# Shaping a nanobody against an acyl carrier protein

The starting design is a 119-residue nanobody modelled against a largely helical face of an acyl carrier protein from Sphingomonadales. All structures and binding effects here come from calculation, not experiment.

Target sequence: MTRDIESVVVEAIRKVAKLVDRDTALTRDTALIEEQLLDSIELLQLVMELEKAYGIEIPLEELAPENFADIGALARLVCRHLGGRAPER

Starting design: QVQLVESGGGLVQAGGSLRLSCAASGSTSGFDLMGWYRQAPGKQRELVAAISRSGGTAYADSVKGRFTISRDNAKNTVYLQMNSLKPGDTAVYYCNLVNILSAPLESYWGQGTQVTVSS

Predicted structure:
């Protein structure tokens, strides 16, 4: 489960980030902000890709530096919203 | 302090077009992303489109090919051209200015402008 989310996060990063190529190593501990792998619009695009992949909504207030510190942090953000998904009624 | 003023909403028939504008004034120099969100009755607010100061854009899948976001950095104004409008586009549209990755997150919202698309 956790491995699947991190894999989806990695795929989404490779889809949106212009500075990331196939040779760029991306692991759980890869520092997204510190290593400047994504600019501001790419971070937003990344969130949108994850929302689409999981059918979730990530509120704007979740776009804080701690949730983008590394791939693991972002995967945990996604996981929190999967458990909090509102049922259709 | 920042003020955001939306304009351009209204009632339009399906298939029609509207152009939204949002002018930002005040202490805006540190902000990179401007965008449009919308909220229909009974639904959560969703991103429609965003644009960075350098011109990079993001669009919700539901509006790609129909909506175009642009900005005039000299006027601190963002525009949303909405073509081929559908009843499902009916919502209050909110302009947003955000300094993503700021600590704490700095963002401002407009008061919203109603867009109503009739069949």
């Amino acid at each position: 489960m956790t491995r699947d989310i991190e894999s989806v996060v990695v795929e989404a990063i490779r889809k949106v980030a212009k500075l990331v190529d196939r040779d760029t190593a991306l692991t759980r501990d890869t520092a997204l902000i510190e290593e400047q792998l994504l600019d501001s619009i790419e971070l937003l695009q990344l969130v949108m890709e994850l929302e689409k992949a999981y059918g979730i909504e990530i509120p704007l207030e979740e776009l804080a530096p701690e949730n983008f510190a590394d791939i693991g942090a972002l995967a945990r953000l996604v996981c929190r919203h999967l458990g909090g998904r509102a049922p259709e009624r | 302090q920042v003020q955001l003023v939306e304009s351009g909403g209204g009632l339009v028939q399906a298939g029609g077009s509207l152009r939204l504008s949002c002018a930002a004034s005040g202490s805006t120099s540190g902000f990179d992303l401007m965008g449009w969100y919308r909220q229909a009755p009974g639904k959560q607010r969703e991103l429609v489109a965003a644009i960075s100061r350098s011109g990079g854009t993001a669009y919700a899948d539901s509006v790609k090919g129909r909506f175009t976001i642009s900005r005039d950095n000299a006027k601190n104004t963002v525009y949303l051209q909405m073509n081929s409008l559908k009843p499902g586009d009916t919502a209050v549209y909110y302009c947003n200015l955000v300094n993503i990755l700021s600590a704490p997150l700095e963002s401002y919202w407009g008061q919203g402008t109603q867009v109503t698309v009739s069949s």

Numbering is sequential along each chain, not an antibody scheme. Residues belong to the binder unless marked as the target's.

In CDR1, D32 and L33 meet target S40. In CDR2, T57 and A58 lie along target I41, Q45 and M48, while CDR3 reaches target I33, S40, L43, L63 and P65. From the framework, L47 rests on target L44 and M48, W109 touches target L60, and D61 forms a salt bridge with target K52.

Each mutant is built on and compared with the template, the best design so far.

## Around target S40 and I41

Problem: D32 hydrogen-bonds to target S40, L33 touches target S40 and I41, T57 makes a backbone hydrogen bond to target Q45, and I100 meets target S40 and L63. What do D32F, L33Y, T57S and I100R do together?

Solution: Predicted binding is greatly reduced. No reliable pose emerges, so contacts cannot explain the loss.

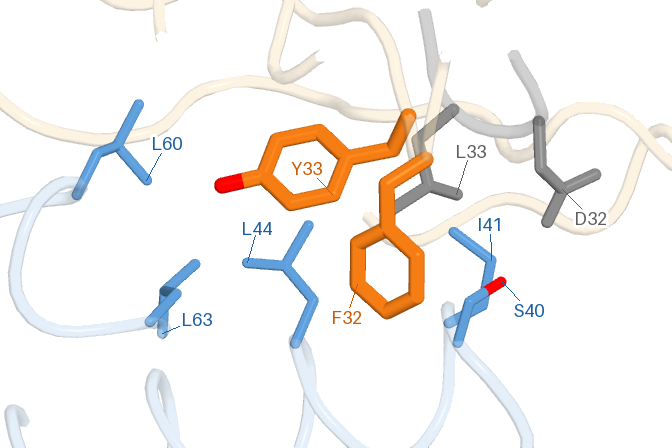
L33Y and D32F near target S40 and I41, with old side chains gray, new ones orange and target residues blue. These views use one predicted model apiece and draw its polar contacts as dashes; the description keeps to bonds found in a majority of the models.

Problem: D32 bonds to target S40, A58 touches target I41 and M48, Y59 grazes target M48, and L101 contacts target I33 and L43. How does D32E, A58F, Y59N plus L101M fare?

Solution: The calculation strongly disfavors it. Its placement is uncertain, leaving the cause open.

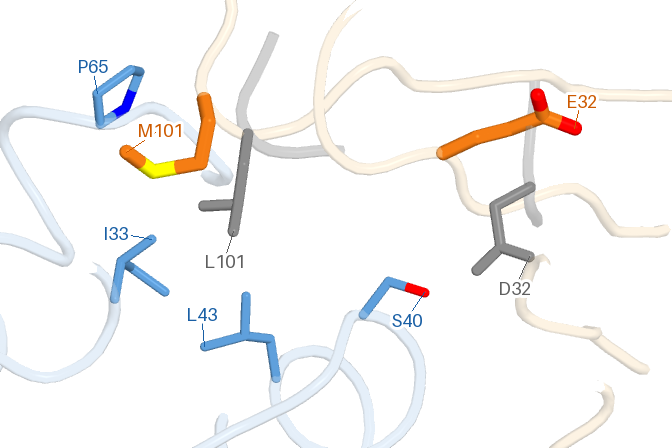
L101M and D32E with target I33, S40 and L43.

Problem: G56 only brushes target I41. What follows from G56D?

Solution: Predicted binding is essentially unchanged, and the template stays. D56 rests against target I41 but approaches the negative target D39, so packing and repulsion may cancel.

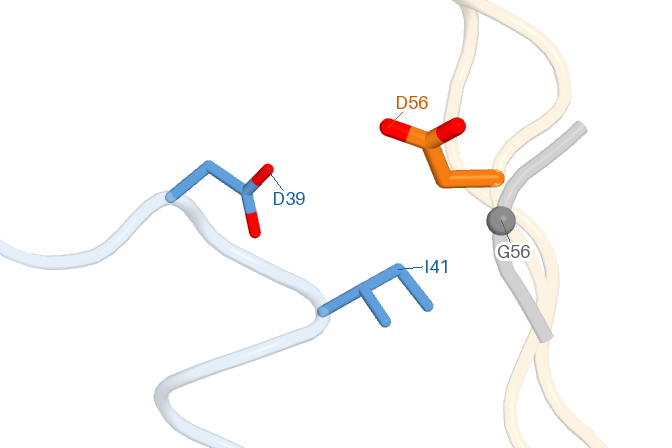
G56D beside target D39 and I41.

## The CDR3 edge and the CDR2 face

Problem: S107, in CDR3, has no lasting target contact. What does S107Y do?

Solution: Predicted affinity is higher, and this mutant becomes the template. Y107 lies against target L60 and E61, and L105 gains contact with target L63. The aromatic ring probably covers surface that serine cannot reach.

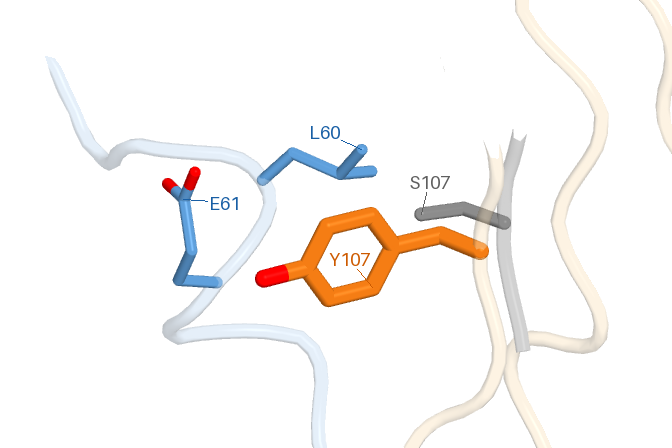
S107Y with target L60 and E61.

Problem: In this template, A58 touches target I41. Does A58T matter?

Solution: It is computed to be roughly neutral and is not kept. T58 also reaches target L44 and Q45, and S52 meets target I41. Losing the backbone bond from T57 to target Q45 may offset these gains.

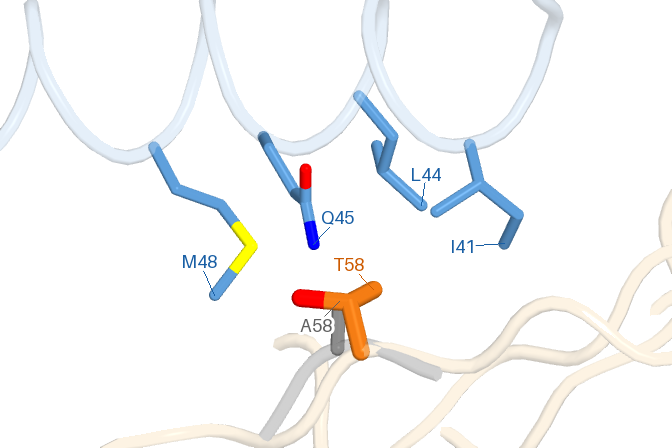
A58T among target I41, L44, Q45 and M48.

Problem: L33 contacts target S40 and I41, A50 and S52 skim target I41 and its surroundings, and I100 touches target S40, L43 and L63. What about L33H, A50Y, S52P and I100L?

Solution: The set is predicted to impair binding severely. Without a dependable pose, the reason is unclear.

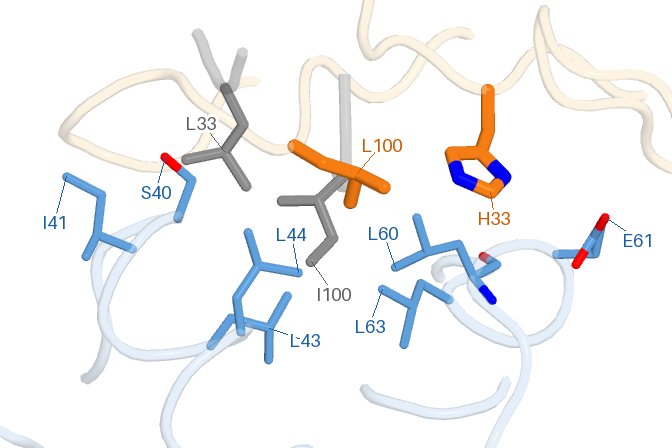
I100L and L33H near target S40, I41, L43 and L63.

Problem: The methyl group of A58 sits against target I41. What happens with A58W?

Solution: Predicted affinity is far lower. W58 touches target I41, Q45 and M48, and F31 meets target D39 and S40. However, the hydrogen bonds from D32 and T57 disappear, as does the salt bridge from D61 to target K52. The bulky ring probably shifts the whole binder.

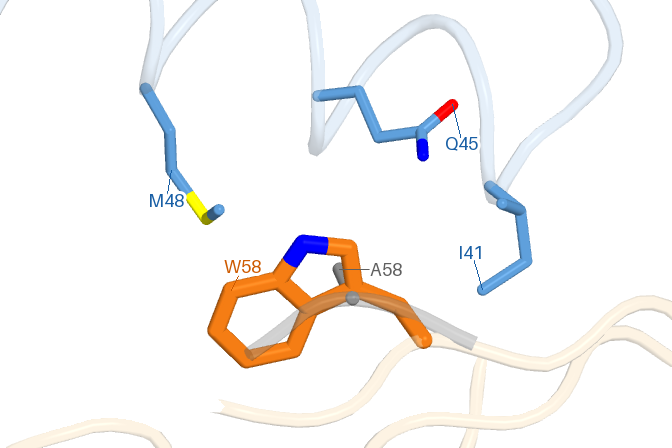
A58W with target I41, Q45 and M48.

Problem: L33 meets target S40 and I41, Y59 grazes target M48, L101 touches target I33 and L43, and Y107 covers target L60 and E61. How do L33V, Y59R, L101R and Y107F fare?

Solution: They are computed to be very unfavorable. V33 keeps only target I41, F107 keeps only target L60, and A58 leaves target I41. R101 makes just glancing contacts, suggesting that a charged side chain suits this hydrophobic patch poorly, though its effect is not isolated.

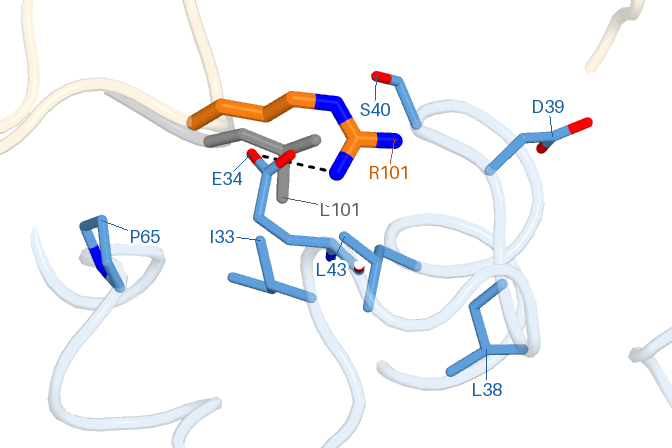
L101R near target I33, L38, D39 and L43.

Problem: G56 brushes target I41 and A58 rests on it, while V98 touches target L60 and S102 skims target P65. What comes of G56D, A58T, V98A and S102A?

Solution: Predicted binding is improved, and all four mutations enter the template. T58 spans target I41, L44, Q45 and M48, D56 meets target I41 near target D39, and I100 gains target L44. A98 loses its contact, T57 loses its backbone bond, and A102 changes little. Broader helix packing may help, but G56D and A58T were each neutral alone, so no single mutation earns the credit.

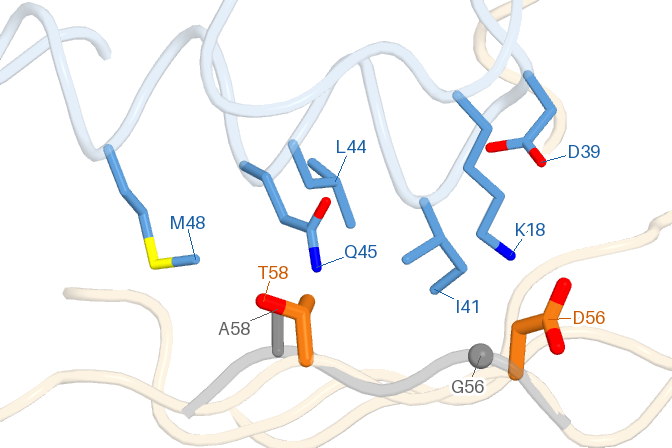
A58T and G56D with target D39, I41, L44, Q45 and M48.

## The central helix and its neighboring loop

Problem: F31 has no steady contact, T58 spans the target helix from I41 to M48, L101 now touches target D39 and S40, and Y107 covers target L60 and E61. What do F31Y, T58A, L101S and Y107N do?

Solution: Predicted binding is sharply reduced. A58 retains only target I41, S101 grazes target P65, and neither Y31 nor N107 holds a contact. The smaller side chains probably give up too much packing.

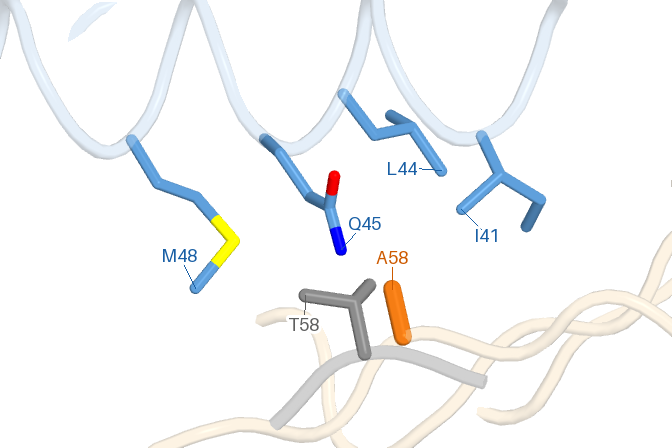
T58A beside target I41, L44, Q45 and M48.

Problem: I100 contacts target S40, L43, L44 and L63. What is the effect of I100V?

Solution: Predicted affinity is about the same, and the template keeps isoleucine. V100 loses only target L44, suggesting that the extra carbon is dispensable.

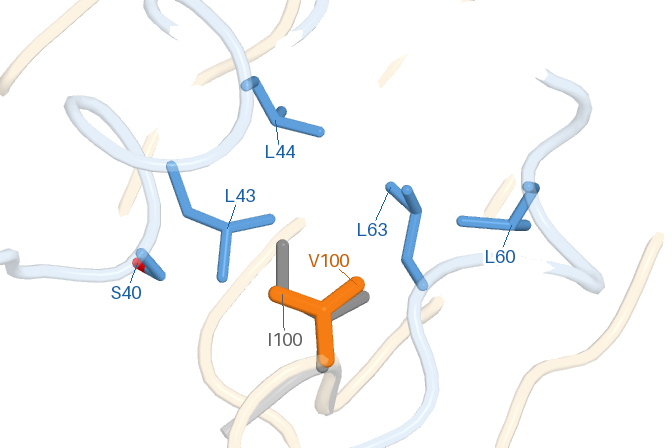
I100V with target S40, L43, L44 and L63.

Problem: D56 touches target I41 near target D39, T57 and Y59 skim the same helix, and L101 meets target D39 and S40. What about D56W, T57G, Y59M and L101T?

Solution: This mutant is heavily disfavored by the calculation. The new residues make only slight contact, T58 loses target L44, and I100 loses target L63. Looser packing seems to outweigh any relief of charge repulsion.

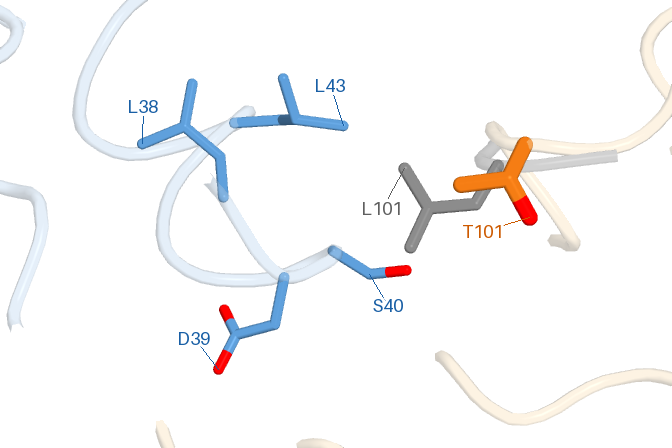
L101T near target L38, D39, S40 and L43.

Problem: N96, in CDR3, hardly reaches target L60. Does N96M change anything?

Solution: Predicted binding is practically unchanged, and the mutation is not retained. Methionine also just grazes target L60, apparently adding no useful packing.

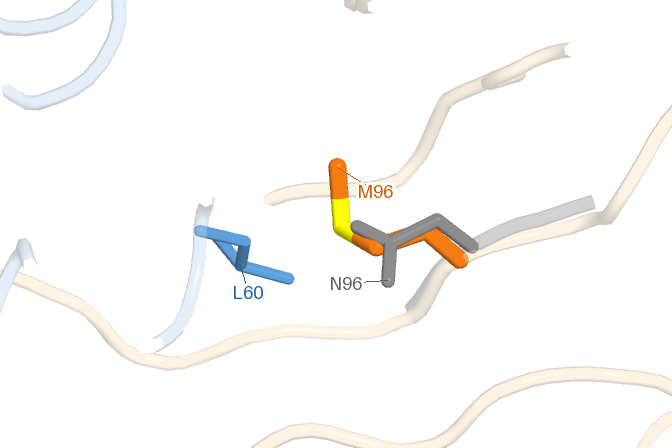
N96M beside target L60.

Problem: T58 lies along the central helix, L101 meets target D39 and S40, A103 brushes target P65, and Y107 covers target L60 and E61. What follows from T58A, L101S, A103E and Y107S?

Solution: Predicted affinity is much lower. Neither serine holds a contact, A58 keeps only target I41, and I100 and L105 lose packing. E103 sits near target E66, so repulsion may add to the cost.

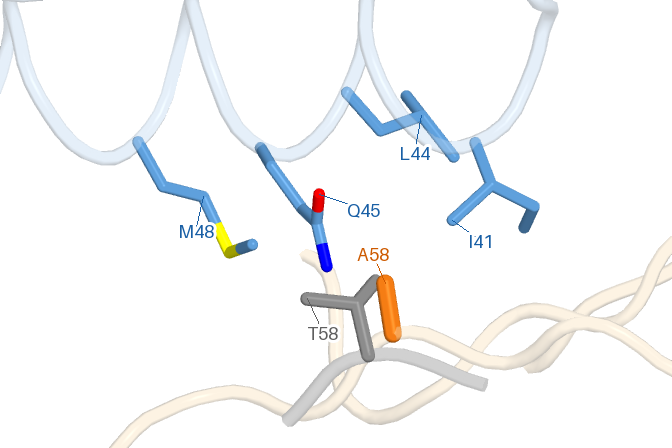
T58A facing target I41, L44, Q45 and M48.

Problem: I51, in CDR2, lightly touches target I41. What does I51P do?

Solution: It is predicted to impair binding greatly, and no trustworthy pose results. Proline removes a backbone NH and restricts the chain, so it may distort the strand supporting CDR2.

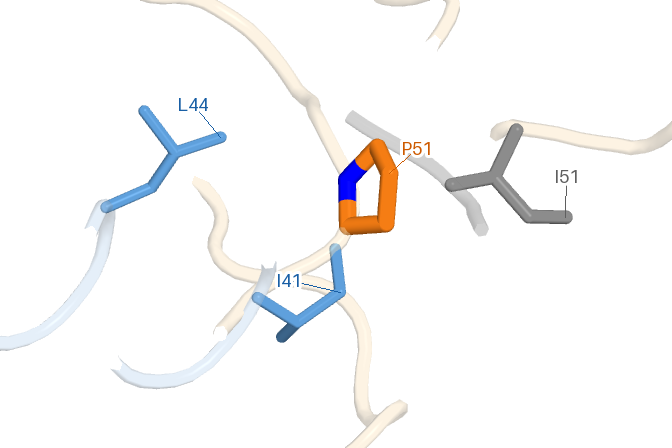
I51P overlaid on the template's pose, with target I41 and L44.

Problem: D32 bonds to target S40, L33 touches target S40, I41 and L44, Y59 skims target M48, and L101 meets target D39 and S40. How do D32T, L33V, Y59Q and L101F fare?

Solution: The combination is computed to be highly unfavorable. Its pose is too uncertain to show why.

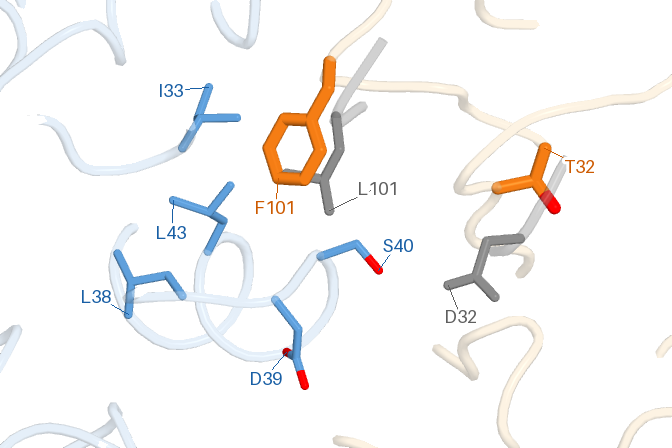
L101F and D32T near target D39, S40 and L43.

## CDR3 and the target stretch from L60 to P65

Problem: T58 spans the central helix, I100 touches target S40, L43, L44 and L63, L101 meets target D39 and S40, and Y107 covers target L60 and E61. What comes of T58A, I100L, L101N and Y107N?

Solution: Predicted binding is much reduced. A58 keeps target I41 and Q45, L100 keeps only target S40, and both asparagines scarcely reach the target. Lost hydrophobic contact is the likely cause.

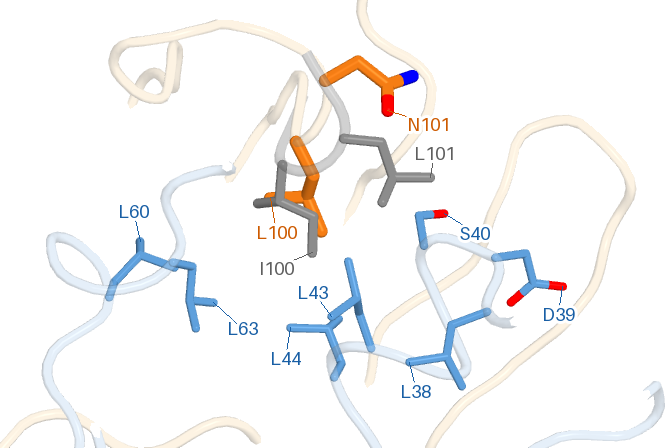
I100L and L101N with target D39, S40, L43 and L63.

Problem: D32 bonds to target S40, I100 touches target S40, L43, L44 and L63, P104 has no steady contact, and L105 meets target E61, L63 and A64. What do D32N, I100V, P104S and L105F do?

Solution: The calculation favors this mutant, which becomes the template. F105 extends its contacts to target P65, Y37 gains target L60, and L101 gains target L38. N32 loses the hydrogen bond, V100 keeps target S40 and L43, and S104 remains free. The ring's wider coverage may outweigh the losses, but L105F is not tested alone.

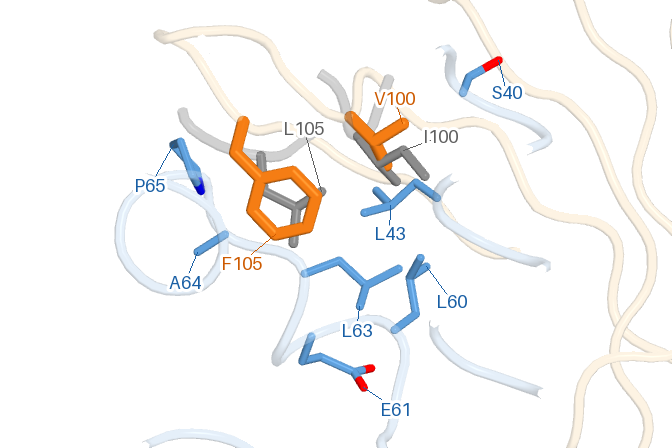
L105F and I100V with target L43, E61, L63, A64 and P65.

Problem: T58 spans the central helix, V100 touches target S40 and L43, F105 meets target E61 and L63 through P65, and Y107 covers target L60 and E61. What about T58L, V100L, F105G and Y107N?

Solution: Predicted affinity is far lower. L58 preserves threonine's contacts, but L100 keeps only target L43, and G105 and N107 disengage. Removing both aromatic rings plausibly accounts for much of the loss.

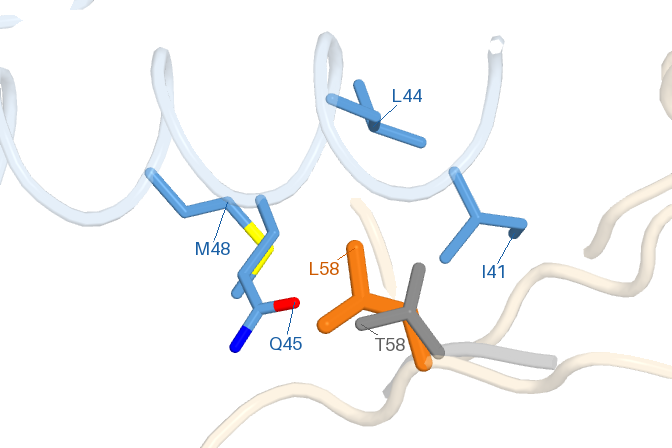
T58L among target I41, L44, Q45 and M48.

## The whole interface

The best design carries D32N, G56D, A58T, V98A, I100V, S102A, P104S, L105F and S107Y. Its predicted binding is far better than the starting design's, and its interface is modelled with confidence.

Final design: QVQLVESGGGLVQAGGSLRLSCAASGSTSGFNLMGWYRQAPGKQRELVAAISRSGDTTYADSVKGRFTISRDNAKNTVYLQMNSLKPGDTAVYYCNLANVLAASFEYYWGQGTQVTVSS

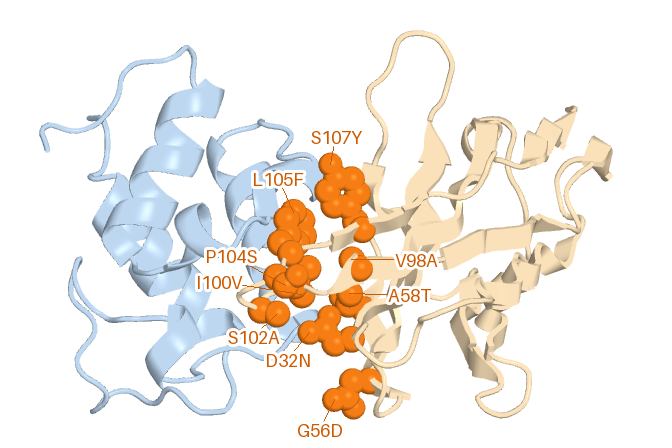
The final complex, with the target pale blue, the binder pale orange and side chains that differ from the start as orange spheres.

The predictions favor broad packing on two target patches. Around the central helix, they favor medium, mostly nonpolar side chains: leucine at binder positions 33, 47 and 101, valine or isoleucine at 100, and threonine at 58, although alanine does about as well there in a direct comparison. Along target L60 to P65, they favor aromatic rings. The evidence is clearest for Y107, while F105 is supported only in combination. Framework Y37 and W109 also cover target L60, and D61 pairs with target K52. The hydrogen bond from position 32 appears dispensable.

The predictions disfavor tryptophan at 58 and proline at 51. Every mutant that replaces L33, L101 or Y107 also has much lower predicted affinity, though always alongside other mutations. Small or polar replacements at 101, 105 and 107 look especially worth avoiding, since they give up packing against the target.